The binder, a nanobody, covered a mostly helical surface on a coil-containing protein from an unclassified Caudoviricetes virus. All complexes described here were computer models, and all binding outcomes were predictions drawn from them.

Target sequence: MATLFIHAVIETQTKLEALHGLVTAFKMPKELGAAIGEASTRCKQLEDSIRRDSRLEAQLNIDEFKSYAQEALIITVNLGEPTIGNLLDRIFNEMNNDI

Starting binder: EVQLVESGGGLVQAGGSLRLFCAASGFIDSKSPMAWLRQAPGKRREWVALIRNPPYMRYADSVKDRFTISRDNAKNTVSLQMNSLKPEDTAIYFCARVDQSFKLLWGQGTQVTVSS

Predicted structure:
């Protein structure tokens, strides 16, 4: 069991929830908020899958997380300012090193 | 290395239609999103549409209900059907993806010009 891996997943989920709130509050594209929210949901479900020791469910949640992460990064092109995209890129690459 | 090649651009009158094609030169997982971006003269590149696992599609508000993205995994292509075109749709259109290192990648683009 990867106790350190679960901590990384929880930390990533926490960061994504904070960013989701910020994106929603500041009239950013609703598609960006949706993608960040879905990526956060997959982190939560990944944590649950790890706790249940379900390797198949964990891999499915990793795949979905990566897909929503890629979607969010594509949508940040529309922000015209790189701050959110750079932050997401950092968050996603830190998580990607563990998965 | 996967390369993306766009085609199908051209000159069209306002109200007309055009279909863009994107061919990928390598394997792209069907779960990974593919997208169309565009860049109008003097403006920054912007996201237009994206597709991942059918039936999941998303569109920028400016093109919603006029543009349709589709994907053919067997042919390794992505298409953009553009209807009810407006002069403000004039741009270079790029096929795009994000790789496993979370880098945004796109092709050389295809020019779409919509005349009044």

Residues were numbered sequentially along each chain, not by an antibody scheme. Substitutions were always in the binder, and each candidate was built on and compared with the running best, initially the starting binder.

The first candidate combined Y56W, V98T and S101D. Y56 had packed against target Y68 and E71 and hydrogen-bonded to E71, V98 had contacted target Q70, L73 and I74, and S101 had been peripheral. With these substitutions, the predicted verdict was impairment. W56 kept only the packing on E71, and T98 reached only Q70, suggesting that a polar side chain suited the hydrophobic L73 and I74 poorly.

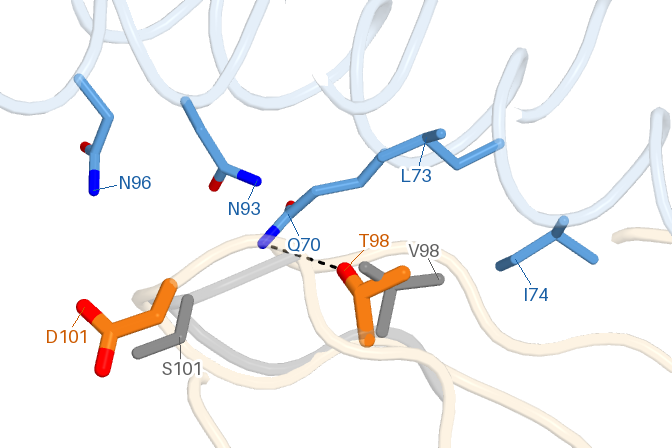
V98T and S101D near target Q70, L73, I74, N93 and N96, with old side chains gray, new ones orange and target residues blue. Throughout, dashed lines are the polar contacts of just the one model drawn; a bond that most other predictions lack is treated as absent in the text.

S32L, R52N, Y59H and V98S came next. R52 had engaged target E64, S67 and Y68, and V98 target Q70, L73 and I74; the other two had hardly made contact. The set greatly weakened predicted affinity. No reliable pose emerged, possibly because a salt bridge and a hydrophobic contact were removed together.

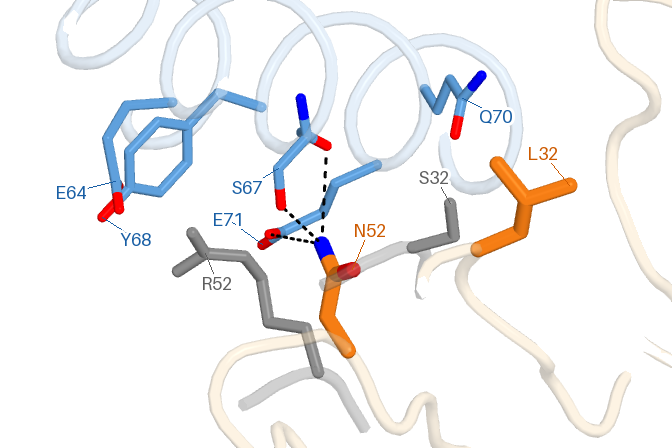
R52N and S32L with target E64, S67, Y68, Q70 and E71.

Another candidate carried S32D, N53L, Y56G and Q100M. Binder S32 and N53 had made little contact, Y56 had lain against target Y68 and E71, and the Q100 backbone had bonded to target N96. The combination appeared highly detrimental to modeled binding. Its placement was uncertain, and loss of the tyrosine ring was one plausible cause.

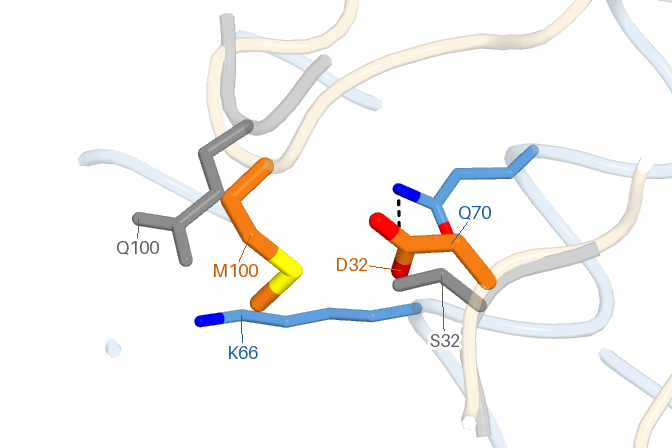
Q100M and S32D with target K66 and Q70.

P33L and V98I altered neighboring parts of the interface: P33 in CDR1 had packed against target Q70, E71 and I74, and V98 in CDR3 against Q70, L73 and I74. The model estimated that the pair boosted binding, and it became the running best. L33 kept the proline's partners and I98 lost I74, while binder L37 gained target I74 and V77. The larger aliphatic side chains may have seated the binder better against the helix.

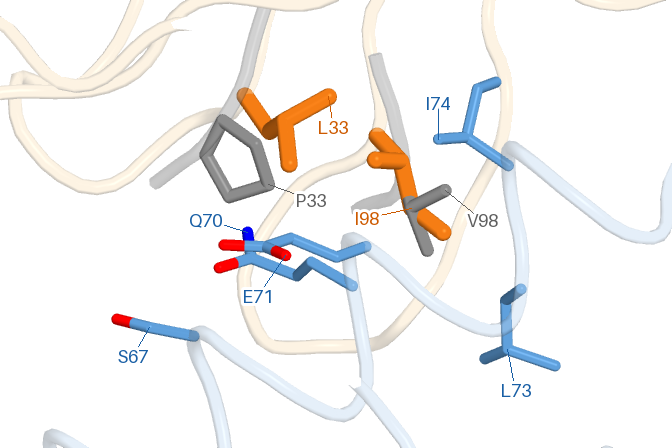
P33L and V98I with target Q70, E71, L73 and I74.

I98R and F102L were then paired. I98 had touched target Q70 and L73, and F102 had nestled among target A69, Q70, L73, F92, N93 and N96. The predicted outcome was a large loss of binding. No dependable complex was obtained; a charge beside L73 and a smaller side chain at 102 could each have disrupted packing.

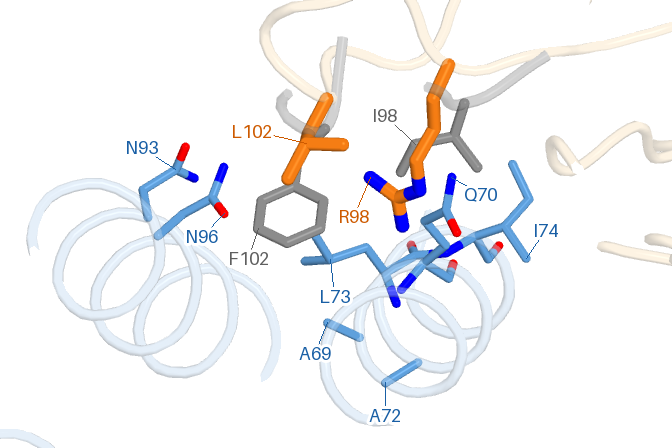
F102L and I98R, overlaid on the earlier pose, with target A69, Q70, L73, I74 and N93.

The next candidate contained L50M, R52K, Y59R and S101P. L50 had packed against target E71 and I75, R52 now contacted target S67 and E71, and the other two lay at the margins. These changes rendered the binder far less potent in the prediction. The pose was unresolved, although lysine preserved the charge; proline may have distorted CDR3.

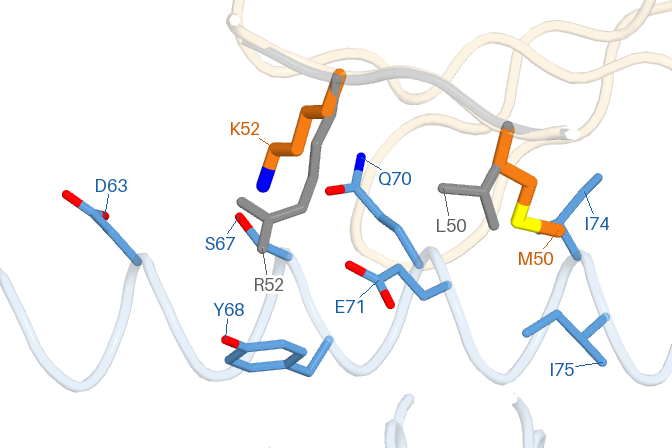
L50M and R52K, overlaid on the earlier pose, with target S67, E71, I74 and I75.

S32P and D99E affected two residues beside target Q70, which S32 had grazed and D99 had bonded through its backbone. Once they were introduced, the computed verdict was severe impairment. The binder could not be placed with confidence. These sparse contacts did not explain the loss, though a change in loop shape was possible.

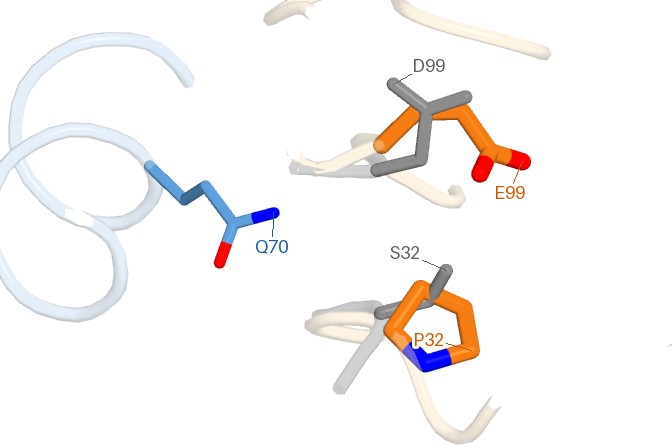
D99E and S32P with target Q70.

K31R, I98V, D99S and F102M followed. Binder K31 had formed a salt bridge with target D63, I98 and D99 had contacted target Q70, and F102 had spanned target residues including L73 and F92. Together they weakened predicted affinity. R31 lost the salt bridge, and M102 reached only target K66, A69 and Q70, suggesting that methionine could not cover the same surface as the ring.

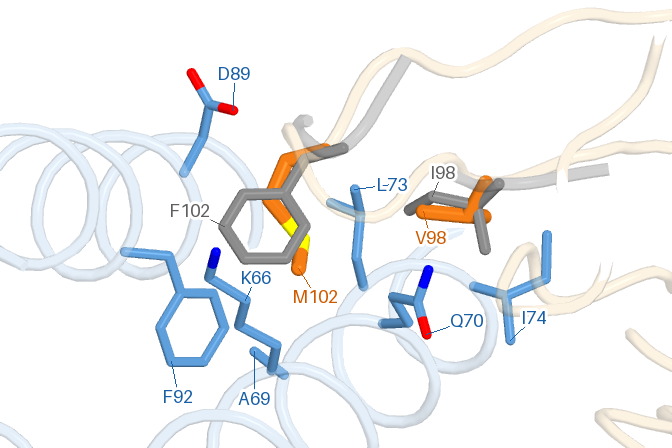
F102M and I98V with target K66, A69, Q70, L73, I74 and F92.

Y56R, M57T, Q100M and L104K were introduced together. Y56 had contacted target E71, Q100 target K66 and N96, and L104 only the edge of target I74 and V77; M57 had no stable partner. The set appeared beneficial to modeled binding and was carried forward. R56 formed salt bridges with target E64 and E71, K104 formed one with target D89, and M100 packed against target D63 and K66. Better charge complementarity was a likely reason, although no substitution was isolated.

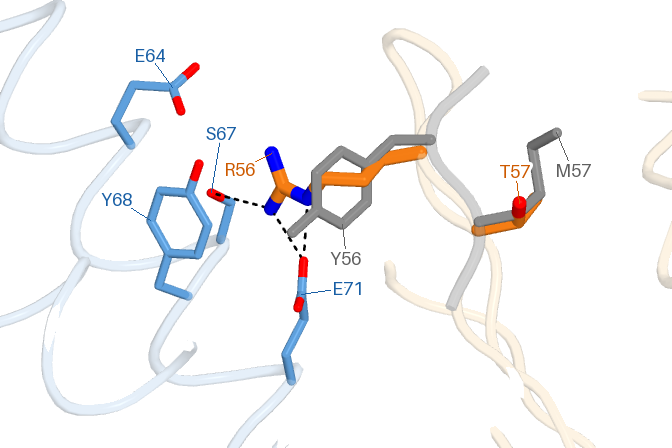
Y56R and M57T with target E64, S67, Y68 and E71.

S32D and N53R changed a residue that had brushed target Q70 and another with no lasting contact. The model estimated that they strengthened binding, giving a new running best. Neither new side chain gained a partner. Binder W47 recovered a backbone hydrogen bond with target N78, but other contacts were lost, so the gain had no clear structural explanation.

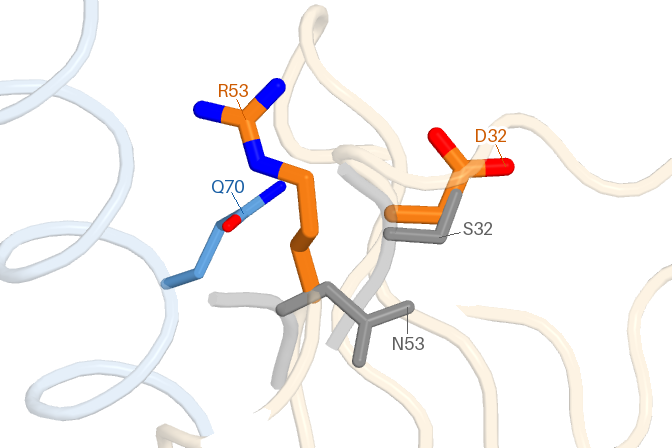
S32D and N53R with target Q70.

L33S, R52Y, D99Q and F102M replaced four contacting residues. L33 had packed against target Q70, E71 and I74, R52 had bonded to target S67, D99 to Q70, and F102 had occupied the site around target F92. The expected outcome was a steep loss of binding. No credible pose was found, plausibly because hydrophobic packing was reduced in two loops at once.

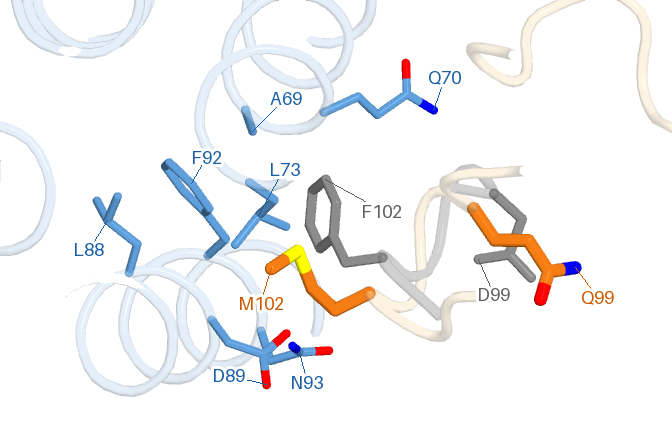
F102M and D99Q, overlaid on the earlier pose, with target A69, Q70, L73, F92 and N93.

L50I, P54G and P55N all lay in CDR2, where L50 had touched target E71 and neither proline had made steady contact. They rendered the binder more potent in the model and were retained. I50 packed against target I74, and binder R53 now reached target D63. Removing the prolines may have let the loop settle, while isoleucine found a hydrophobic partner.

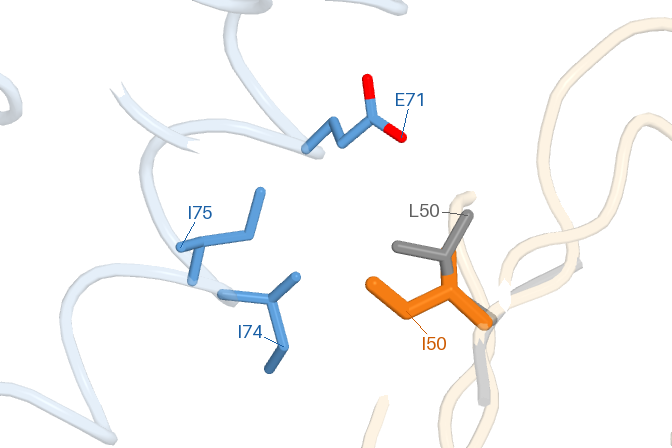
L50I with target E71, I74 and I75.

I50L was then combined with F102W. I50 had rested on target I74, and F102 among target K66, A69, Q70, L73, F92, N93 and N96. The predicted verdict for this pair was impairment. L50 made only glancing contact, whereas W102 added target F65 and a hydrogen bond to the F92 backbone. Either the weaker packing at 50 or strain from the larger ring could have outweighed those additions.

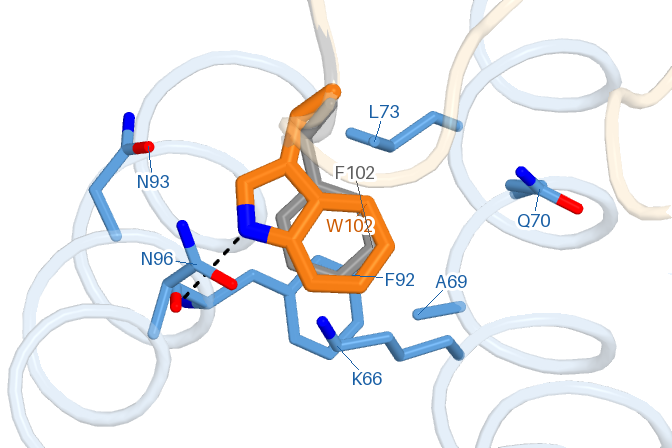
F102W with target K66, A69, L73, F92, N93 and N96.

A further candidate carried D32K, R56G, A96G and S101D. R56 had formed a salt bridge with target E64, and the others had touched the target only lightly. Predicted affinity weakened sharply. K32, G56 and G96 made no stable contacts, and binder K31 lost target D63 and Q70. Two lost salt bridges, and perhaps the flexibility of two glycines, offered an explanation.

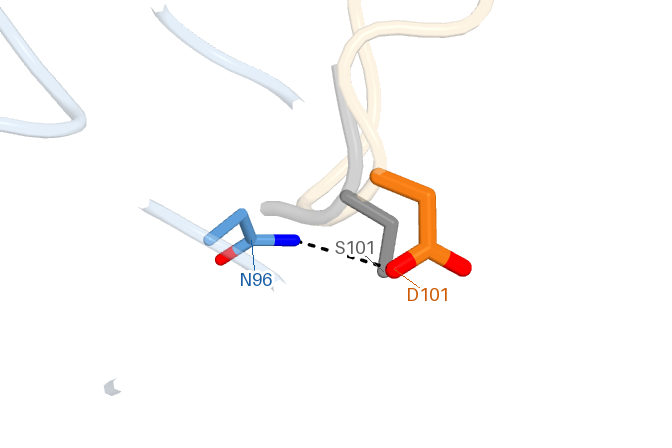
S101D with target N96.

R53M and S101G were examined next. R53 had by now formed salt bridges with target D63 and E64, while S101 had skimmed target N93 and N96. The pair appeared inconsequential for modeled binding and was not adopted. M53 packed against D63, E64 and S67, suggesting that a long side chain could substitute for the charge here.

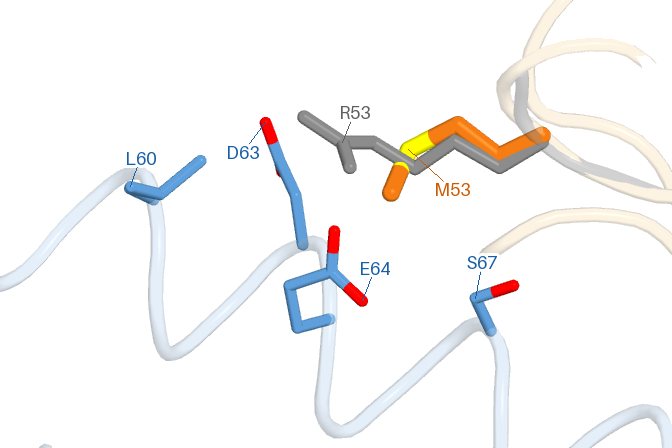
R53M with target L60, D63, E64 and S67.

A35L, R53Q, A96G and S101T formed another candidate. A35 had packed against target I74, R53 had paired with target D63 and E64, and A96 and S101 had been marginal. The model estimated that binding was greatly diminished. Q53 scarcely reached the target, and L35 kept I74, but binder L37 and R44 lost their contacts with target I74, V77 and G80. The bulkier leucine may have pushed the framework away.

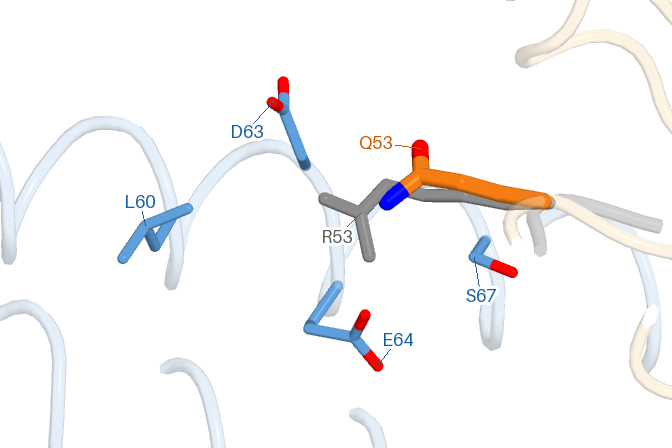
R53Q with target L60, D63, E64 and S67.

R56V, D99T and F102I altered the salt bridge to target E64, a backbone bond to target Q70 and the aromatic packing around target L73 and F92, respectively. The computed outcome was a large loss of binding. T99 kept its bond, but V56 had no partner and I102 retained only target F92 and N93. Both of these side chains were probably too short for their sites.

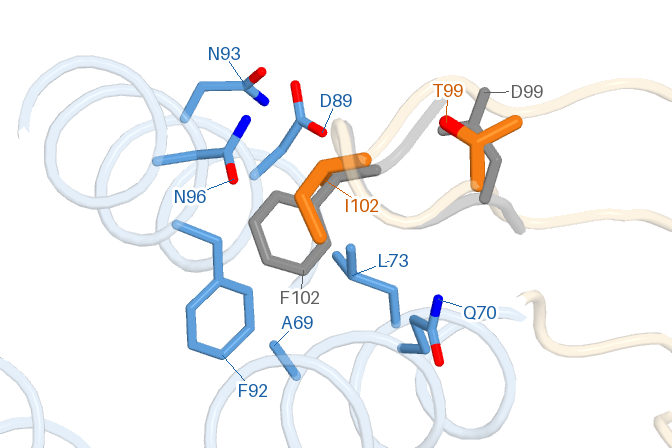
F102I and D99T with target A69, Q70, L73, F92, N93 and N96.

I98F and F102N changed two CDR3 residues that shared target Q70 and L73, with I98 also touching I74 and F102 extending to F92. They rendered the binder much less potent in the prediction. No trustworthy pose resulted; a ring may have crowded position 98, while asparagine offered little hydrophobic surface at 102.

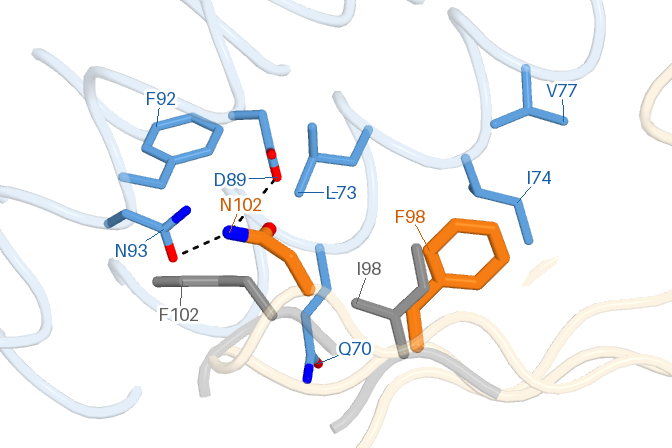
F102N and I98F with target Q70, L73, I74 and F92.

The best design overall carried S32D, P33L, L50I, N53R, P54G, P55N, Y56R, M57T, V98I, Q100M and L104K. It was predicted to bind far better than the starting binder, with a confidently modeled interface.

Final binder: EVQLVESGGGLVQAGGSLRLFCAASGFIDSKDLMAWLRQAPGKRREWVAIIRRGNRTRYADSVKDRFTISRDNAKNTVSLQMNSLKPEDTAIYFCARIDMSFKKLWGQGTQVTVSS

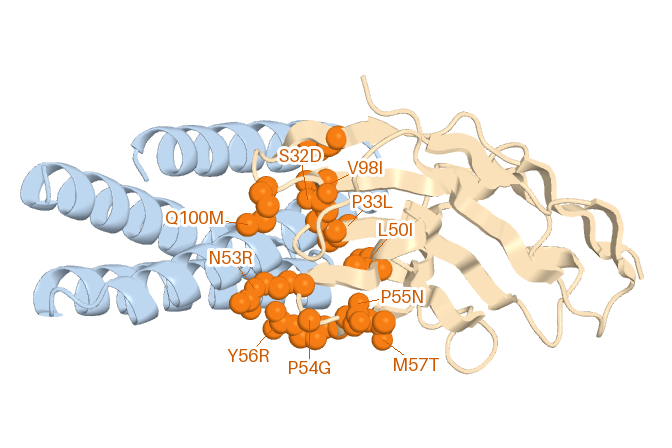
The final complex, with the target pale blue, the binder pale orange and side chains differing from the start as orange spheres.

The predictions favored hydrophobic packing along target Q70, L73, I74 and V77, supplied by binder L33, L37, I50 and I98 around a small A35, with W47 against target I75 and N78. They also favored phenylalanine at binder position 102, between target L73 and F92. Around this core they favored long basic side chains: binder K31 facing target D63, R56 facing E64, R52 and R58 facing E71, and K104 facing D89. Position 53 accepted arginine or methionine.

Every candidate that replaced F102 or R52, put a polar or aromatic residue at 98, or placed glycine or valine at 56 had weaker predicted binding. Because those substitutions always came with others, they were choices to avoid provisionally rather than established individual causes.